# Side-chain requirements of a minibinder directed at a bacterial zinc-finger protein

The surface covered by the binder is built mostly from loops, with contributions from helices and strands. One part is polar, with acidic and basic side chains set among cysteines, and the adjoining part is a nonpolar patch of leucine, proline and glycine. It belongs to a transcription factor zinc-finger domain-containing protein from Pseudomonadota, and the sequence used here may represent a single domain.

Target sequence: MLCPRCQQGDIAKAKIKATEQLIYICKECDATWFAFDHIGEVPFIDFGTYMLEIGLPPLLSELQVQD

The starting design is a helical minibinder of 89 residues: DFRLARAARRLLEFYERHRRVLGPYAGLVEYAMRLMKEAIDAGSASVLSPADKRFILRLVYRMIRTARDAGVDTTELKDIYERIKSALQ

All structures and effects on binding described here are computed rather than measured, and may be mistaken.

Initially, binder Leu28 and Tyr31 of helix 2 and Phe55 of helix 3 cover the nonpolar patch, while binder Arg58 and Arg62, also of helix 3, face the polar part. Every substitution is in the binder, and each mutant is made from and compared with the incumbent, the best design so far.

## 1. Arg58Trp

Arg58Trp is predicted to destabilize the complex severely. The arginine donates a hydrogen bond to the backbone of target Lys27, forms a salt bridge with target Asp30 and rests against target Leu60. With tryptophan, no reliable binding mode emerges, presumably because a rigid, neutral ring cannot fill all these roles.

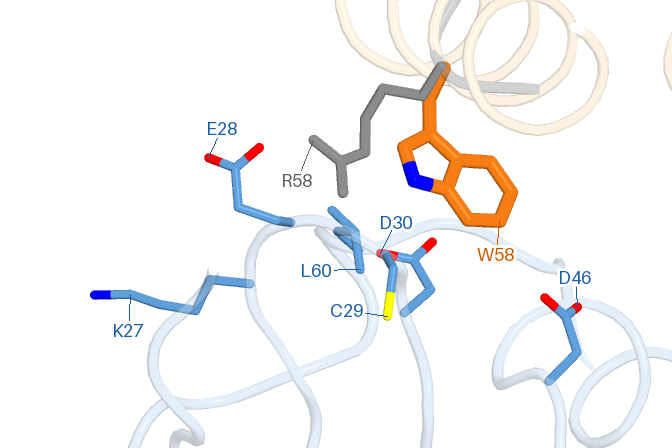
Arg58Trp is laid onto the incumbent's pose near target Lys27, Asp30 and Leu60, with the old side chain gray, the new one orange and target residues blue. In every panel, a dashed line is a polar contact in that particular model; a bond that most other predictions lack is treated as absent in the text.

## 2. Arg58Met

A large destabilization is predicted for Arg58Met, and the binder cannot be placed with confidence. Methionine is long and flexible like arginine but has no charge or side-chain hydrogen-bond donor, which suggests that reach alone is insufficient.

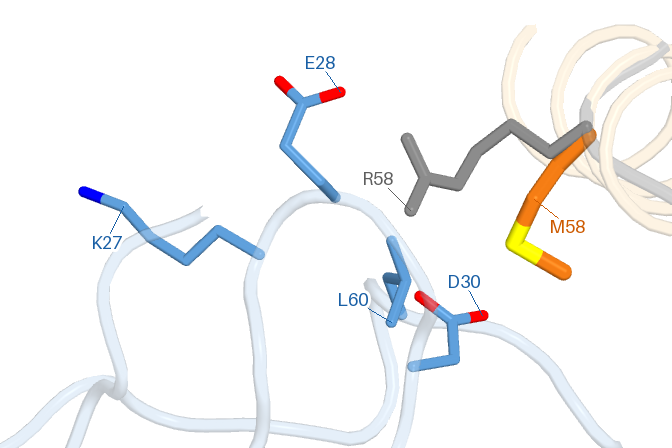
Arg58Met is superimposed on the incumbent's pose beside target Lys27, Glu28, Asp30 and Leu60.

## 3. Phe55Ile

Phe55Ile is predicted to destabilize the complex. The phenyl ring lies against target Pro58 and Leu59, whereas the mutant's placement is uncertain. Isoleucine is also hydrophobic, but its shorter, branched side chain may cover these residues less well than a flat ring.

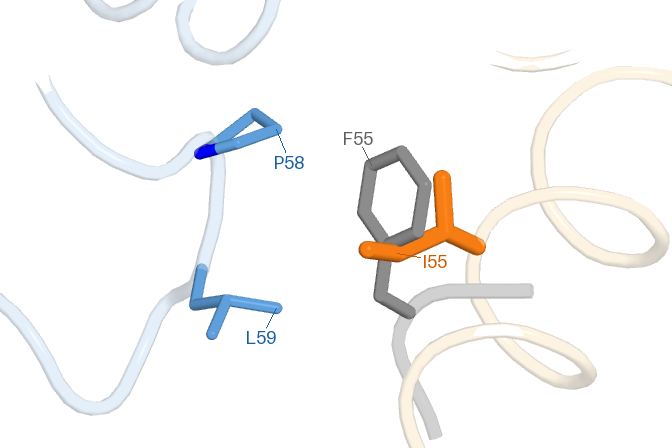
Phe55Ile is shown with target Pro58 and Leu59.

## 4. Asp52Glu

Asp52Glu is predicted to stabilize the complex, and the mutant becomes the incumbent. Aspartate at this helix 3 position only grazes target Leu59, while glutamate settles against it. The extra methylene probably supplies the reach for nonpolar contact without altering the charge.

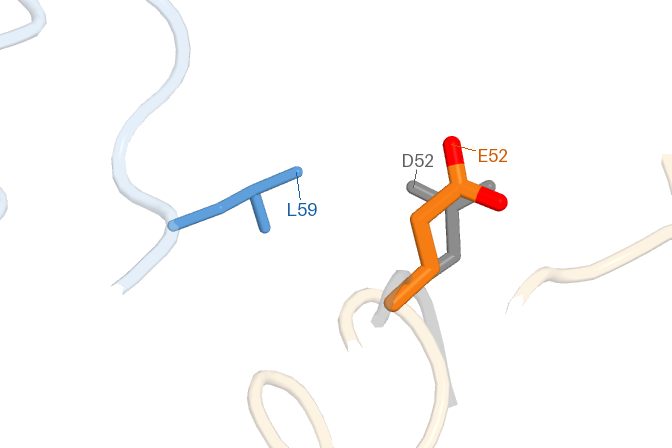
Asp52Glu appears beside target Leu59.

## 5. Arg62Lys

The prediction for Arg62Lys is a stabilized complex, so this substitution is also carried forward. Lysine keeps the salt bridges to target Asp30 and Asp46 but gives up arginine's close fit against target Cys29 and Asp30. Binder Arg65 also comes near the similarly charged target Arg5. These changes do not readily explain the gain.

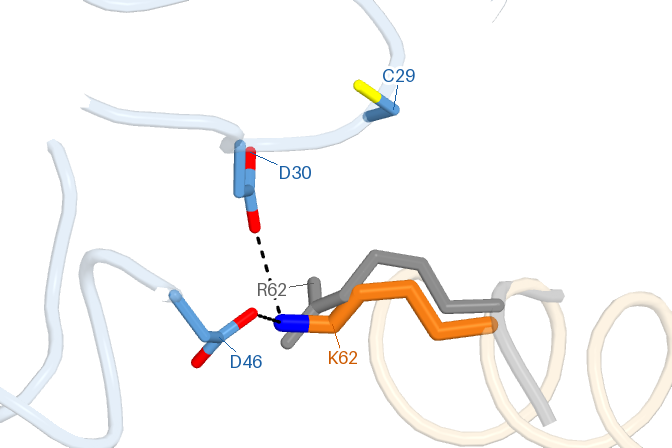
Arg62Lys is shown among target Cys29, Asp30 and Asp46.

## 6. Asp69Glu

Asp69Glu is predicted to leave stability essentially unchanged, and the incumbent stands. Aspartate, farther along helix 3, has no persistent partner on the target. Glutamate reaches target Arg5 to form a salt bridge, and binder Lys62 gains packing against target Asp30. The new ion pair may barely repay the cost of desolvating and ordering its side chains.

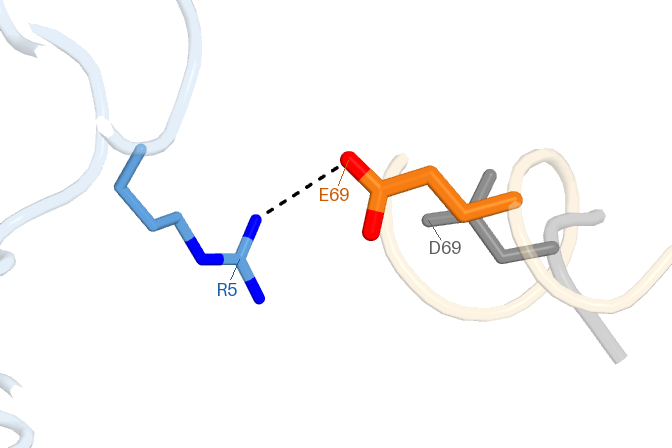
Asp69Glu appears with target Arg5.

## 7. Arg58Glu/Arg65Tyr

Together, Arg58Glu/Arg65Tyr are predicted to destabilize the complex greatly. The incumbent's Arg58 engages target Asp30, Leu60 and the backbone of both Lys27 and Glu28, but glutamate merely brushes target Glu28. Binder Tyr65 removes the like-charge approach to target Arg5 and makes no lasting contact.

Binder Arg54 takes over the interactions with target Lys27, Asp30 and Leu60 without rescuing the mutant. The earlier single mutants point to the loss of Arg58 as the likely cause, although the two substitutions are not separated here.

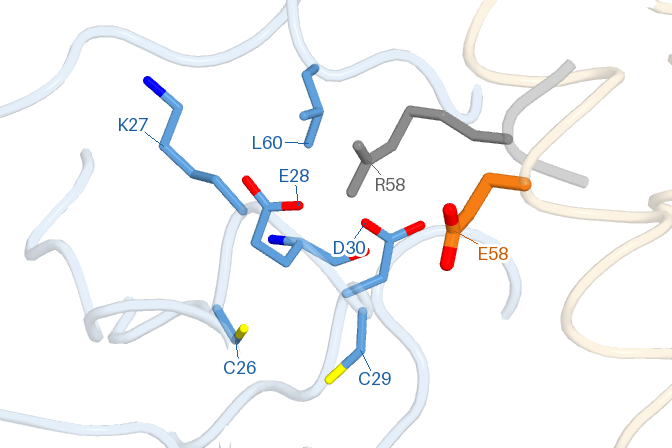
Arg58Glu is shown with target Lys27, Glu28, Asp30 and Leu60.

## 8. Tyr31Val/Arg58Glu

Strong destabilization is predicted for Tyr31Val/Arg58Glu, which yields no dependable binding geometry. Valine removes the ring that lies on target Pro58, and glutamate reverses the charge facing target Asp30. Either could contribute, and the effect of valine alone is unknown.

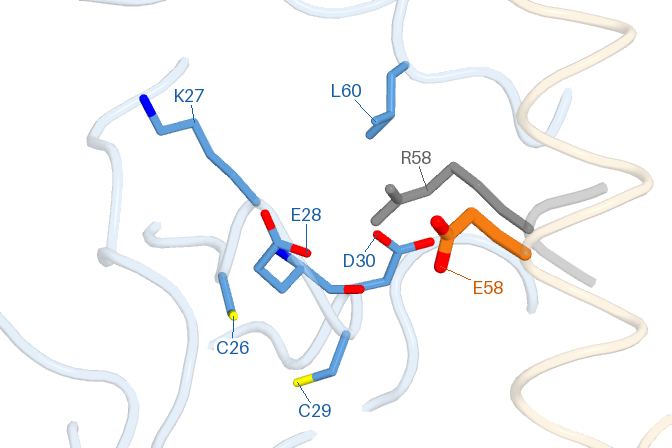
The Arg58Glu substitution of this pair appears beside target residues Cys26 to Asp30 and Leu60.

## 9. Arg58Asn/Lys62Val

Arg58Asn/Lys62Val is predicted to destabilize the complex sharply. Two long cations give way to short, neutral side chains, and the binder's position becomes uncertain. Leaving target Asp30 and Asp46 without their salt-bridge partners is a plausible cause.

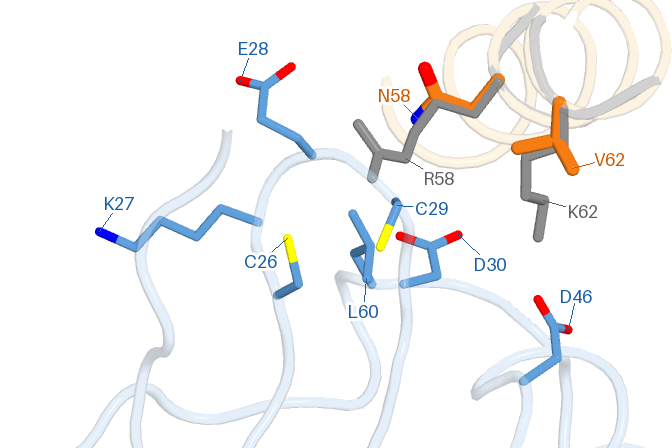
Arg58Asn/Lys62Val is laid onto the incumbent's pose near target Lys27, Asp30, Asp46 and Leu60.

## 10. Arg54Asp

Arg54Asp is predicted to stabilize the complex and joins the incumbent. Arginine at this helix 3 site skims target Lys27 and Leu60, and aspartate retains only the marginal contact with Leu60. No new contact accounts for the gain, though removing a positive charge near target Lys27 may ease repulsion.

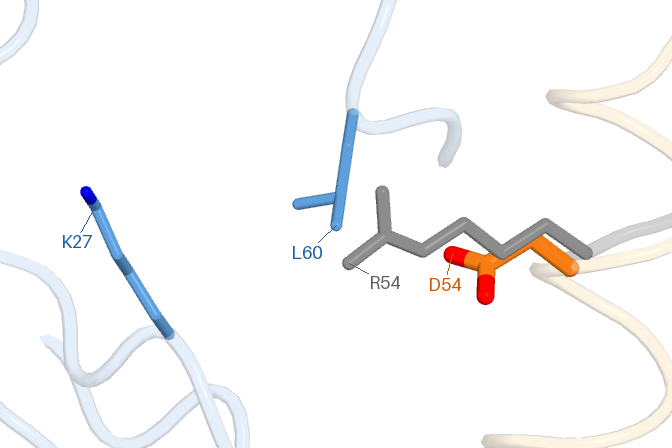
Arg54Asp is shown with target Lys27 and Leu60.

## 11. Glu30Arg

With Glu30Arg, predicted stability hardly moves, and the substitution is not retained. Neither side chain at this helix 2 position engages the target consistently, which probably explains why a charge reversal is tolerated.

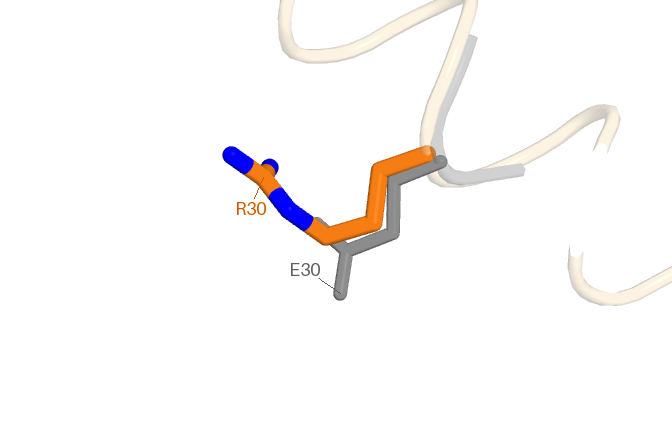
Glu30Arg is shown with no target residue close enough to draw.

## 12. Phe2Leu

Phe2Leu is predicted neither to stabilize nor to destabilize the complex appreciably, so the incumbent stays. The position lies in helix 1, away from the interface, and neither residue makes sustained contact with the target.

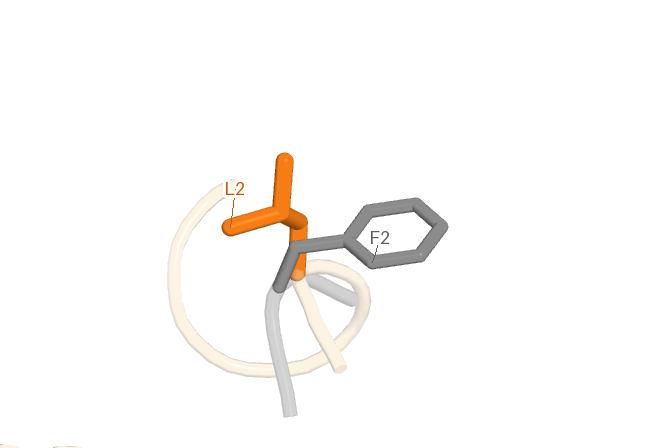
Phe2Leu appears without target residues, none being nearby.

## 13. Lys62Asp

Lys62Asp is predicted to destabilize the complex heavily. Lysine lies against target Asp30 and pairs with both it and target Asp46. Aspartate loses these interactions and brings its own negative charge close to Asp46. A new salt bridge to target Arg5 apparently cannot compensate.

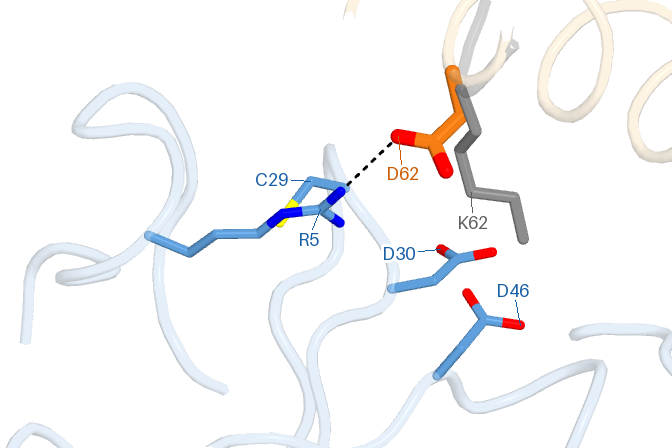
Lys62Asp is shown among target Arg5, Cys29, Asp30 and Asp46.

## 14. Leu28Asp

For Leu28Asp, the prediction is a greatly destabilized complex. The binder's leucine fits against target Gly48, Leu52 and Pro58, whereas aspartate keeps only the Gly48 contact and approaches target Asp46. Lost hydrophobic contact and added repulsion probably act together.

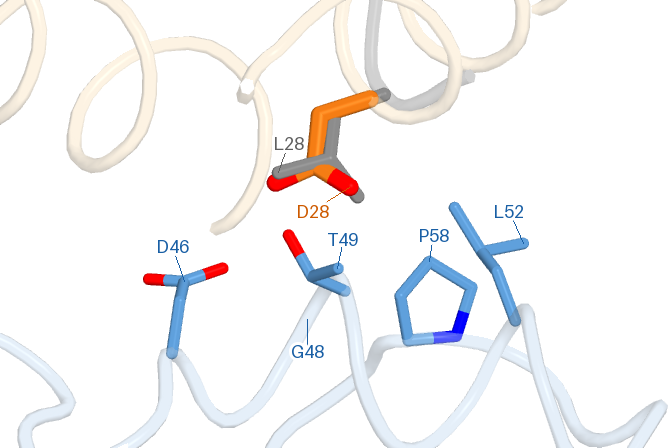
Leu28Asp appears with target Asp46, Gly48, Thr49, Leu52 and Pro58.

## 15. Asp54Glu

Asp54Glu is predicted to be roughly neutral and is not adopted. Both acids make only glancing contact with target Leu60, although binder Arg65 no longer lies close to target Arg5 in the mutant. Taken with mutant 10, this suggests that charge matters more than length at position 54.

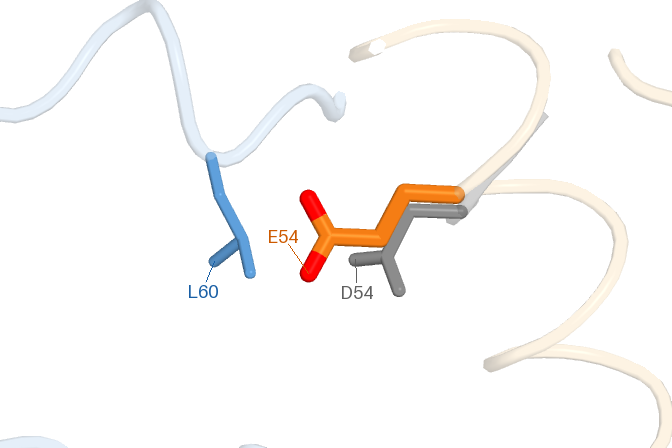
Asp54Glu is shown beside target Leu60.

## 16. Tyr61Lys/Asp69Glu

Tyr61Lys/Asp69Glu is predicted to stabilize the complex, and both substitutions pass into the incumbent. On helix 3, binder Tyr61 scarcely reaches target Glu28, whereas lysine forms a salt bridge with it. Binder Glu69 again pairs with target Arg5, against which binder Arg65 now rests.

Because Asp69Glu alone has little effect in mutant 6, the lysine is the likelier source of the gain. It is not tested alone, however, and the two may cooperate.

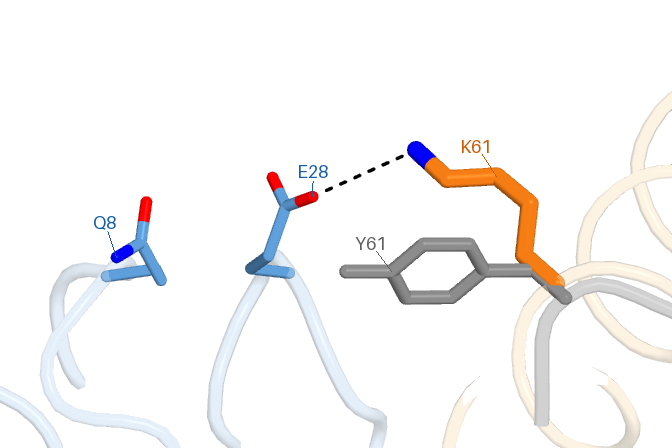
Tyr61Lys is shown with target Gln8 and Glu28.

## 17. Phe55Lys

Phe55Lys is predicted to destabilize the complex severely. Lysine still contacts target Pro58 and Leu59, and adds a salt bridge to target Asp30 and a hydrogen bond to the Pro58 backbone. Binder Tyr31 gains contact with target Leu59, while binder Arg58 loses target Leu60. The new polar interactions seem not to repay placing a charge on a nonpolar surface and losing the ring, which isoleucine also fails to replace.

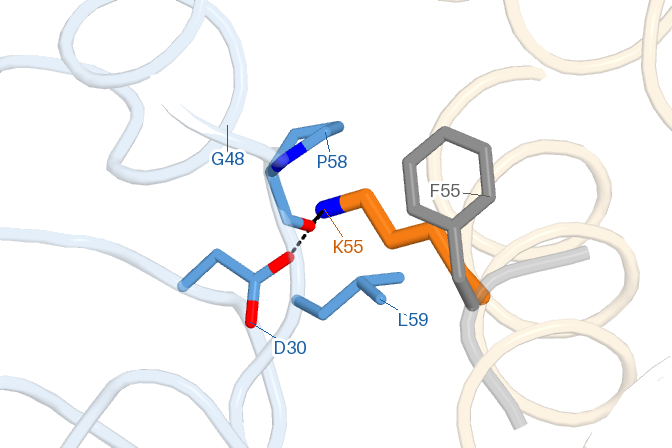
Phe55Lys appears among target Asp30, Gly48, Pro58 and Leu59.

## The best design and what the predictions favor

The best design is mutant 16, which carries Asp52Glu/Arg54Asp/Tyr61Lys/Arg62Lys/Asp69Glu and is predicted to form a far more stable complex than the starting design, with a confidently modelled interface.

Final sequence: DFRLARAARRLLEFYERHRRVLGPYAGLVEYAMRLMKEAIDAGSASVLSPAEKDFILRLVKKMIRTAREAGVDTTELKDIYERIKSALQ

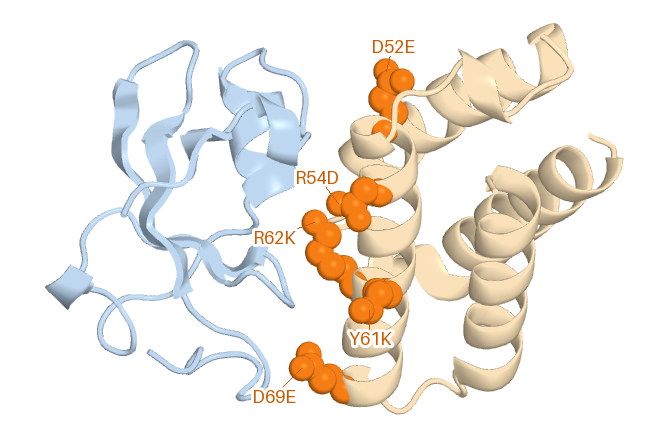
The final complex is shown with the target pale blue, the binder pale orange and the side chains that differ from the start as orange spheres.

Over the target's nonpolar patch, the predictions favor a hydrophobic residue such as leucine at binder position 28 and a phenyl ring at 55. Binder Tyr31 adds contact with target Pro58, though its contribution is not isolated, and glutamate at 52 reaches target Leu59 better than aspartate does.

Over the polar part, they favor cations along helix 3: arginine at 58 for target Asp30 and the neighboring backbone, and lysine at 62 for target Asp30 and Asp46. Binder Lys61 and Glu69, opposite target Glu28 and Arg5, are favored as a pair, and either acid suits position 54. The substitutions tried away from the interface, at binder positions 2 and 30, matter little.

The changes to avoid, on these predictions, are replacing binder Arg58, placing an acid at 28 or 62 near target Asp46, and exchanging the ring at 55 for a branched or charged side chain, even one that adds polar contacts.